The target is an Rrf2 family protein from Bacillota, and the sequence shown may be only one domain of it. Rrf2 proteins are best known as bacterial transcription regulators that bind DNA. Nothing here has been measured in a laboratory: structures and binding effects alike are computational predictions.

Target sequence: MKLSTKGRYGLRALIDLAQNSTEEPVSITSIAERQEISERYLEQLMSKLKKSGIVKSIRGAAGGYILARPMEEISVGDILRALEGSLDPVDCPGLLEEGCKSADSCVTKYVWKRINDSINRTVDEIRLDQLVKGGLEDGKIDIS

Starting binder sequence: GMSIDEILDALFARLMRAFKREVYEVVRDELRKAKKSDEDSDELIRELQDIIDRIRDFFRRFAQ

Modelled complex:
């Protein structure tokens, strides 16, 4: 449960940041209030996003956070991996162990790799700008 | 437009639909390529169904 909560709240925080980002950084306090997230928890999420190069912190009295890259260059996959680590639901054992002594074992590992790649591709096809600019409302979050 | 919660609900619903479609297509394609004895196919199908169940549970956690 904490794992899915982390991803959801991290996306809420980042969409909020992008929606409220104009000419000035967005404060932790303001995001925490709008999204009803404790400031302490939000700091943990923003730290992970900063470490991954998704956001930057700006020091000073008018400080806060900004996006480190354009919204069009930040995928949902980038965000979730920064917060959760690997998105592979199935760990693929190394092919070096036991090799391919069993034909079924090799086929299964190949299928697992394709499935893991498909998950990562699916989340990497959706970018932050599509979420922020309301593409979902008119169906513009689609295949392009 | 949409609230952030509505955006996230739509996102996760879309991810689940797209993922289910891609996973079923990958599994079906690989079973066709790996045509073997009936016993070998049954075991592979069972393992792939377990993978599908794990993935469904994984994305269900993101939706909550």

The site on the target is built mostly from helices, with a few loops at its edges. Greasy side chains such as the target's L11, I15, V111, I115, I119, I126 and L131 are interspersed with charged ones: R8, R12, R114 and R121 are positive, D16, D104 and E125 negative. The binder is a minibinder of 64 residues whose two helices both lie against this surface. Helix 1 places I4, L8, L11, L15 and F19 along the greasy stretches, with D5, D9 and E22 facing target arginines. Helix 2 adds L44, L48, I51, I55, F58 and F62. This starting binder is the first working design.

The first mutant carries three edits, E30K, I51Q and F59Q. Swapped into the working design, they are predicted to impair binding to the target. E30, late in helix 1, rests on the target's Y110 and V111; I51, in helix 2, sits against V90, W112 and I115; F59 has no steady contact. The model gives no trustworthy placement for the new side chains, so their contacts cannot be read. Polar glutamine in I51's greasy surroundings may contribute, but the three edits are not separated. The working design stays as it was.

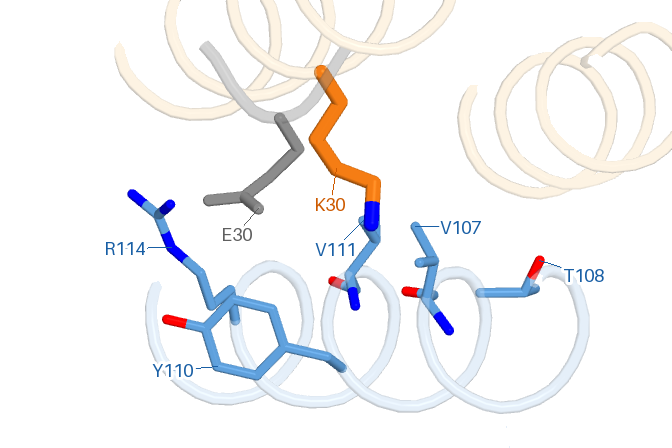
E30K laid onto the starting design's pose, with the old side chain in gray, the new one in orange and the target's V107, T108, Y110, V111 and R114 in blue. These views use one predicted model apiece and draw its polar contacts as dashes; the discussion ignores those that don't recur across predictions.

The second mutant has one edit, I4V, near the start of helix 1. Basically, I4V is predicted to push binding nowhere. I4 lies against the target's R12, I15, D16 and Q19. V4 keeps the first three and trades Q19 for Q35, while binder residue D5 loses its salt bridge with target R8 and I7 gains contact with I15. Valine is only slightly smaller than isoleucine and just as greasy, which probably explains why so little changes. The edit is not carried forward.

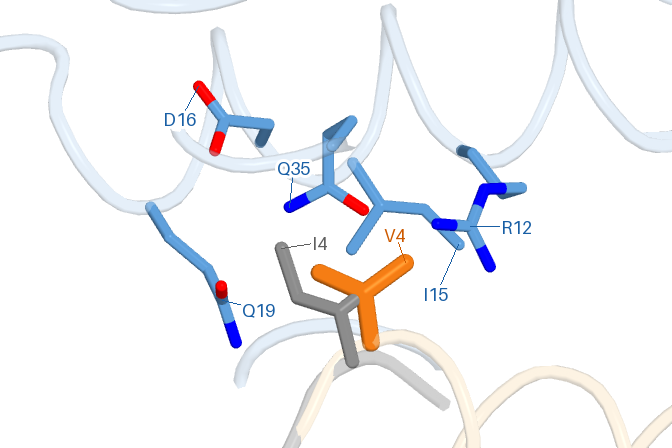
I4V beside the target's R12, I15, D16, Q19 and Q35.

Next comes E22R, in the middle of helix 1. Regarding the target, the E22R variant is predicted to be a better binder than the working design. E22 hydrogen-bonds to the target's S118 and forms a salt bridge with R121. R22 gives up that partner and now sits near R121 with the same charge, yet it gains a salt bridge with E125, a hydrogen bond to T122 and contact with I143. The whole pose shifts too, so the gain may not be purely local, but the new pairing of opposite charges with E125 is a likely part of it. E22R joins the working design.

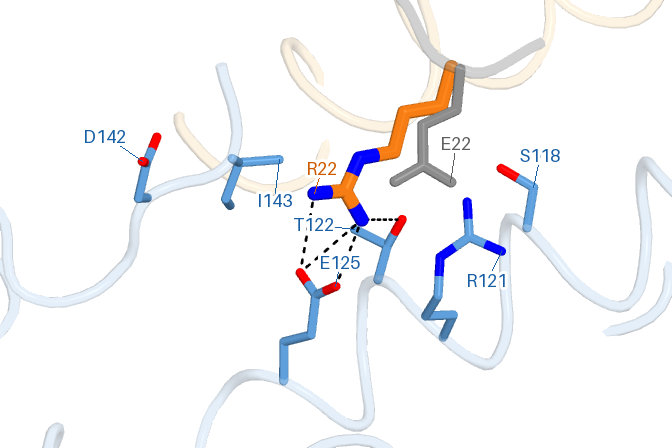
E22R beside the target's S118, R121, T122, E125, D142 and I143.

The following mutant combines R22Y, F58W and Q64D. Swapped into the working design, the three edits are predicted to impair binding to the target. Y22 keeps only a contact with the target's S118, losing E125, T122 and I143. W58, in helix 2, holds P89 as F58 did and adds I119. D64, at the chain's end, makes only glancing contact with the target's first residues, much like Q64. Tyrosine has no positive charge to offer E125, a plausible source of the loss, though this mutant alone cannot assign it. None of the three edits is kept.

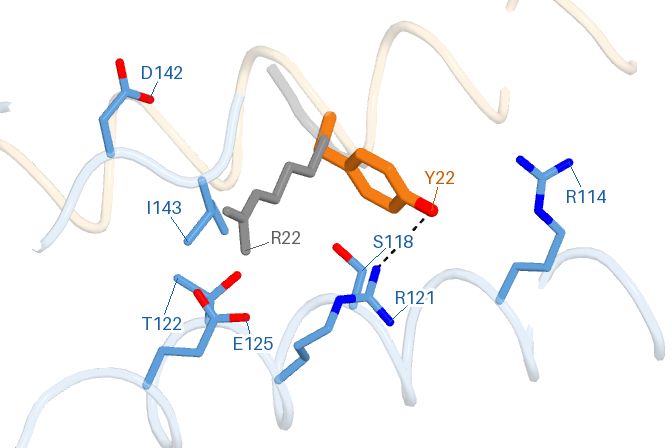
R22Y beside the target's R114, S118, R121, T122, E125, D142 and I143.

The next mutant tests F58W by itself. Basically, F58W is predicted to push binding upward. F58 touches the target's P89; W58 keeps that contact and reaches I119 as well, while I55 of the binder also gains P89. E30 loses Y110. Tryptophan's larger aromatic surface probably suits this greasy spot. The result also suggests that the previous mutant's loss came from R22Y, Q64D or the pair. F58W joins the working design.

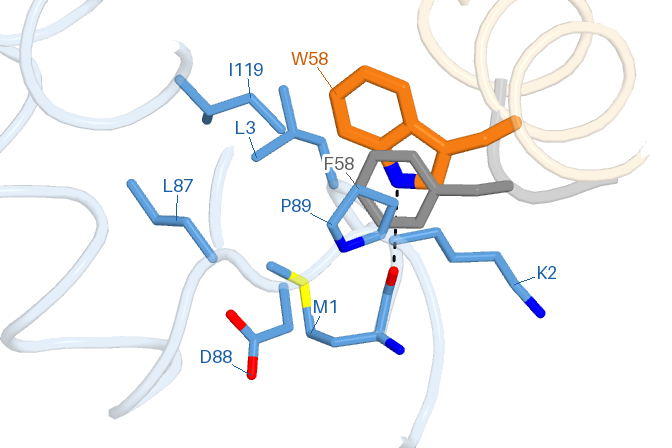
F58W beside the target's M1, K2, L3, L87, D88, P89 and I119.

I51L follows, in the middle of helix 2. Regarding the target, the I51L variant is predicted to be a worse binder than the working design. I51 now lies against the target's V111 and W112; L51 keeps W112 but loses V111, and the neighboring I55 loses both P89 and I115. Leucine has the same number of carbons as isoleucine but branches at a different point, so shape rather than greasiness is the likely issue. I51 stays.

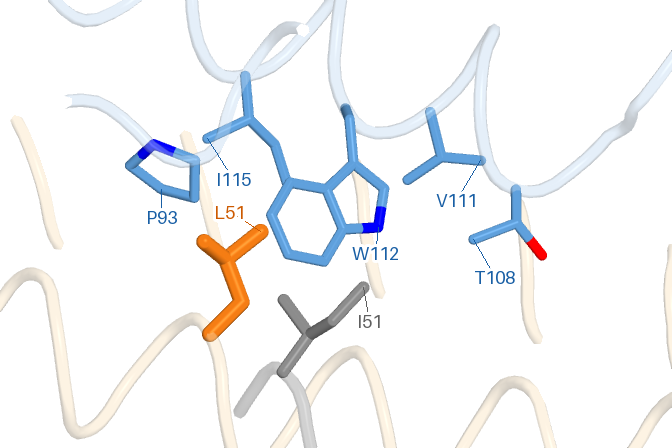
I51L beside the target's P93, T108, V111, W112 and I115.

The next mutant brings I4M, D5Y and R61M together. Swapped into the working design, they are predicted to impair binding to the target by a large margin. M4 keeps the target's R12, I15 and D16 but loses Q19. D5 has a salt bridge with R12, whereas Y5 only grazes that arginine. R61 has no steady contact, and M61 gains just a faint one with L3. Elsewhere, L8 loses the target's L11 and W58 loses P89. Replacing an acid that faces an arginine is a reasonable suspect, but the edits are not isolated. All three are dropped.

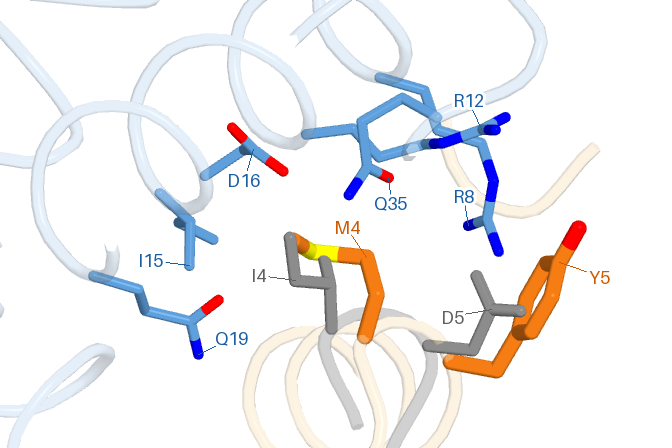
I4M and D5Y beside the target's R8, R12, I15, D16, Q19 and Q35.

E47T comes next, early in helix 2. Basically, E47T is predicted to push binding downward. E47 hydrogen-bonds to the target's T108; T47 still touches T108 but without that bond. Threonine is also much shorter than glutamate, and the lost reach may matter, although the contacts do not settle it. E47 remains in the working design.

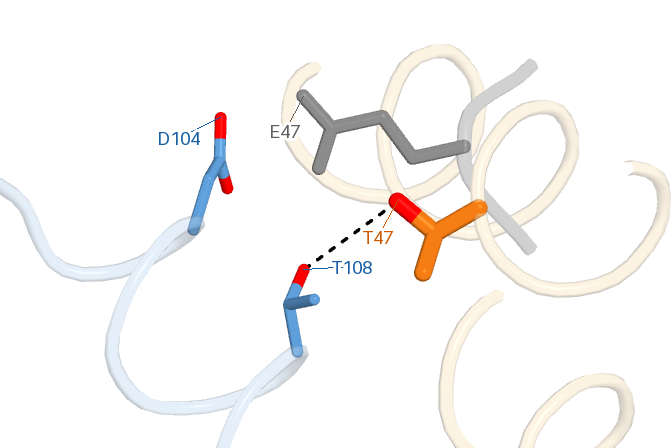
E47T beside the target's D104 and T108.

The next mutant joins D9S, V26I and R54E. Regarding the target, this triple variant is predicted to be a better binder than the working design. Position 9, in helix 1, has no steady contact before or after. V26, further along that helix, touches the target's R114, and I26 adds I115. R54, in helix 2, only brushes V90 and W112, whereas E54 settles against W112. Away from the edits, A18 gains I143, and R21 gains a side-chain hydrogen bond to the backbone of I143 plus contact with S144; L48 loses V111. Isoleucine's extra carbon may help at position 26, but the gain belongs to the three edits together. All three join the working design.

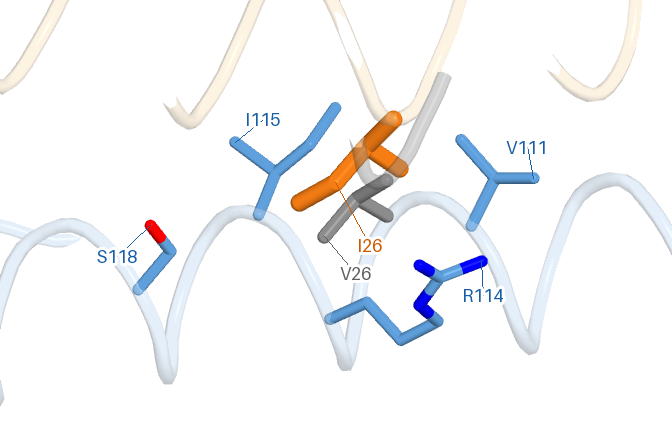
V26I beside the target's V111, R114, I115 and S118.

E47K returns to position 47. Swapped into the working design, the E47K change is predicted not to alter binding to the target. K47 rests against the target's T108 without E47's hydrogen bond, and A18 and R21 lose their contacts with I143 and S144 respectively. That hydrogen bond therefore seems dispensable, and lysine, unlike threonine, is a long side chain, which may be why it is tolerated. The working design keeps E47.

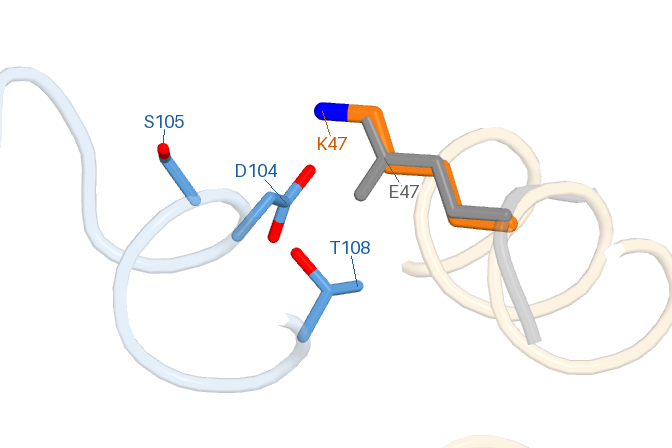
E47K beside the target's D104, S105 and T108.

I55Y sits one turn beyond I51 in helix 2. Basically, I55Y is predicted to push binding sharply downward. I55 touches the target's P89, W112 and I115; Y55 keeps P89, gains I119 and loses the other two. L48 regains V111, but R21 and R22 lose their hydrogen bonds to the backbone of I143 and S144, and L44 loses D104. Tyrosine is probably too bulky for the space isoleucine fills. I55 stays.

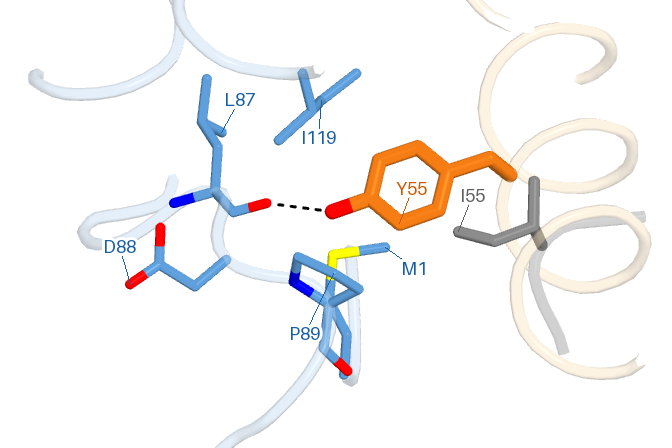
I55Y, with the old binder laid onto the new pose, beside the target's M1, L87, D88, P89 and I119.

I51M revisits position 51. Regarding the target, the I51M variant is predicted to be as good a binder as the working design. M51 keeps the target's V111 and W112 and adds T108, though R21 loses I143 and S144 and I55 loses P89. Methionine is greasy and flexible, and here it holds on to V111, which leucine did not; that may explain the difference between them. The edit is not carried forward.

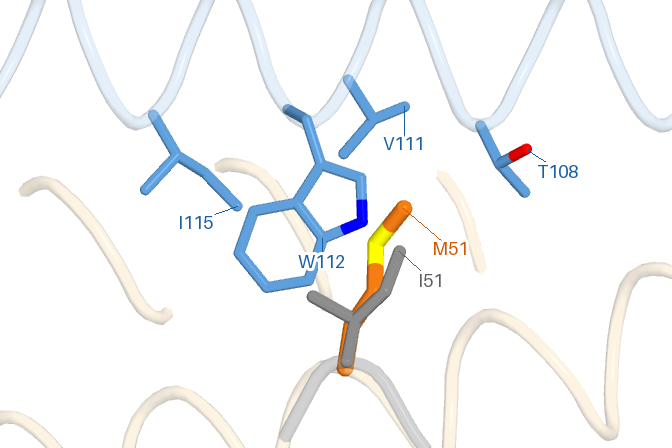
I51M beside the target's T108, V111, W112 and I115.

F62K lies near the end of helix 2. Swapped into the working design, the F62K change is predicted to impair binding to the target severely. F62 rests against the target's L3 and L80. K62 leaves both and instead hydrogen-bonds to the backbone of M1, while R21 loses I143 and S144 and I55 loses P89. A charged side chain is a poor substitute for an aromatic one between two leucines, the likely cause here. F62 stays.

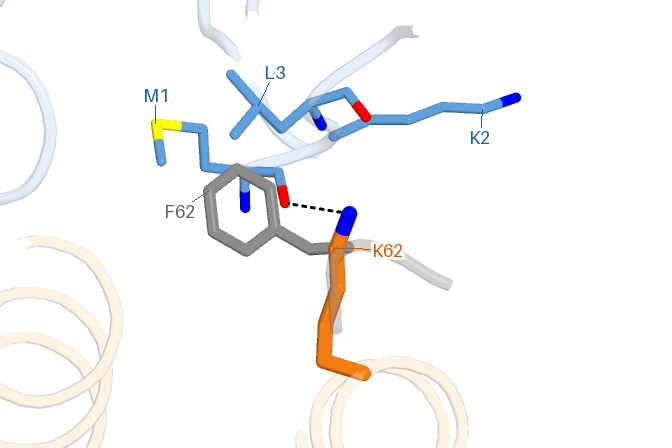
F62K, with the old binder laid onto the new pose, beside the target's M1, K2 and L3.

R22A trims position 22 back to a methyl group. Basically, R22A is predicted to push binding far downward. R22 has a salt bridge with the target's E125, hydrogen bonds to T122 and the backbone of S144, and contact with I143. A22 merely grazes S118. L15, A18 and R21 also lose contacts, while W58 and F62 gain M1. Alanine has neither the charge nor the length to replace arginine, which probably accounts for the drop. R22 stays.

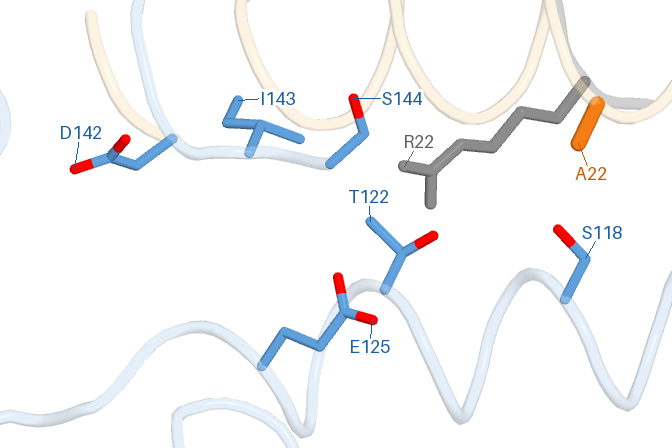
R22A beside the target's S118, T122, E125, D142, I143 and S144.

R22Q keeps a longer polar side chain at the same position. Regarding the target, the R22Q variant is predicted to be a far worse binder than the working design. Q22 hydrogen-bonds to the target's S118 and T122 but loses E125, I143 and S144, and L15, A18 and R21 lose the same contacts as with alanine. Glutamine is polar but neutral, so the missing positive charge is the likeliest explanation. R22 stays again.

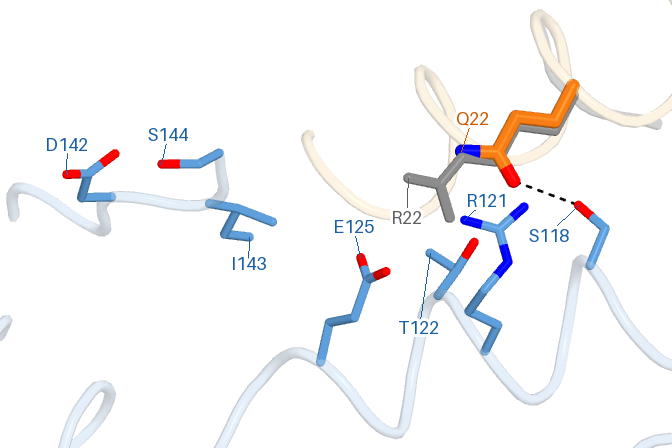
R22Q beside the target's S118, R121, T122, E125, D142, I143 and S144.

The next mutant combines G1S, E30V and A63P. Swapped into the working design, they are predicted to impair binding to the target by a large margin. Position 1 touches nothing steadily in either form. E30 now lies on the target's V111 and has a salt bridge with R114; V30 keeps V111 and adds Y110 but loses the salt bridge. A63 pairs backbone to backbone with K2, and P63 has only a faint contact with R8. Proline lacks the backbone hydrogen of other residues, so it may disturb the helix end, but E30V could be equally to blame. All three edits are dropped.

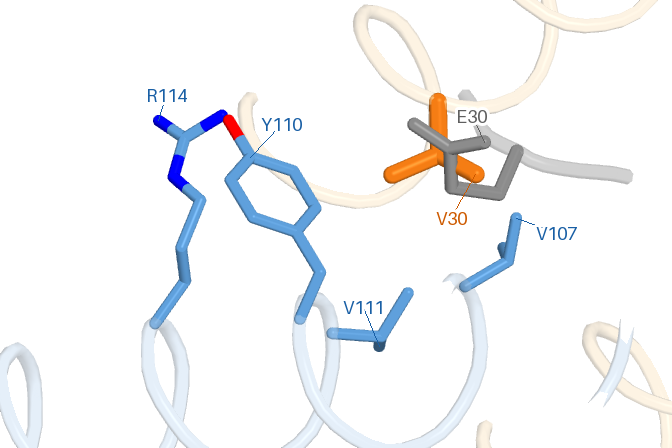
E30V beside the target's V107, Y110, V111 and R114.

E30V appears again, now with K33R and E47K. Basically, this trio is predicted to push binding far downward. V30 keeps the target's V111 and again loses the salt bridge with R114, although D29 of the binder forms one instead. Position 33 has no steady contact before or after, and K47 only skims D104 and T108. E47K made no difference alone, so suspicion leans toward losing the acid at position 30, without proof. The working design is unchanged.

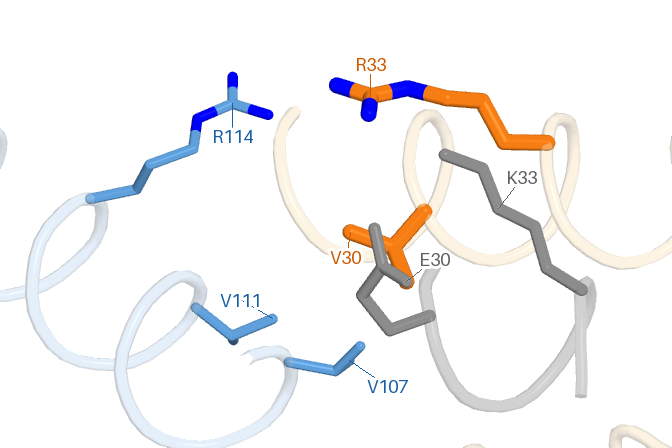
E30V and K33R beside the target's V107, V111 and R114.

L11E, in the first half of helix 1, is tried next. Regarding the target, the L11E variant is predicted to be a far worse binder than the working design. L11 nestles against the target's V76, I126 and L131, while E11 makes no steady contact. I7 also loses L131, and I4 loses D16 and Q19. A negative charge has no partner among these greasy side chains, which is the probable reason. L11 stays.

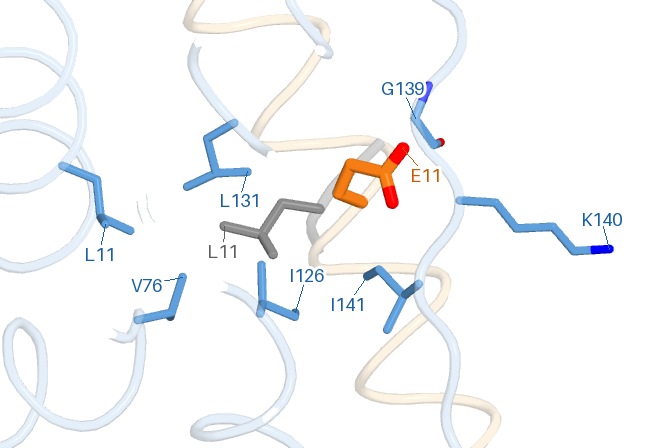
L11E beside the target's L11, V76, I126, L131, G139, K140 and I141.

The best design overall is therefore the starting binder with D9S, E22R, V26I, R54E and F58W, predicted to bind far better than the start.

Final binder sequence: GMSIDEILSALFARLMRAFKRRVYEIVRDELRKAKKSDEDSDELIRELQDIIDEIRDWFRRFAQ

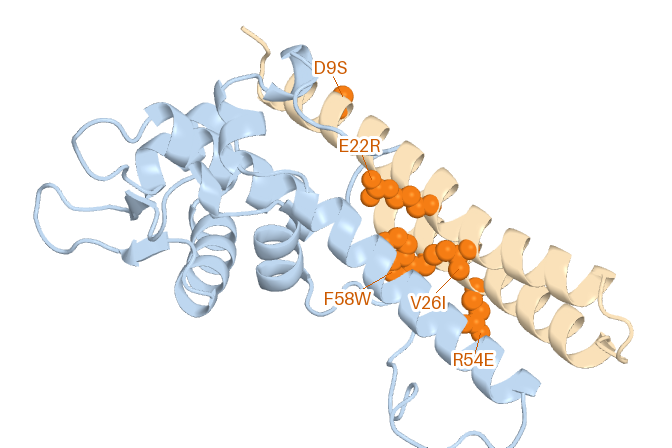
The whole final complex, with the target in pale blue, the binder in pale orange and the side chains that differ from the start as orange spheres.

What the predictions favor at this target is a greasy two-helix face with well-placed charges. In helix 1, position 11 needs a greasy side chain for V76, I126 and L131, and a charge there should be avoided. Position 4 accepts isoleucine or valine. Position 22 favors arginine, which can pair with E125; glutamate, alanine and glutamine all fare worse, and tyrosine does so in company. Acids at positions 5 and 30, facing R12 and R114, look worth keeping, but their replacements were tested only alongside other edits.

In helix 2, position 58 favors tryptophan over phenylalanine, and position 62 needs its aromatic ring rather than lysine. Position 55 favors isoleucine over bulky tyrosine. Position 51 takes isoleucine or methionine but not leucine, and position 47 takes glutamate or lysine but not threonine. Serine at 9, isoleucine at 26 and glutamate at 54 are favored as a set, with their separate shares unknown.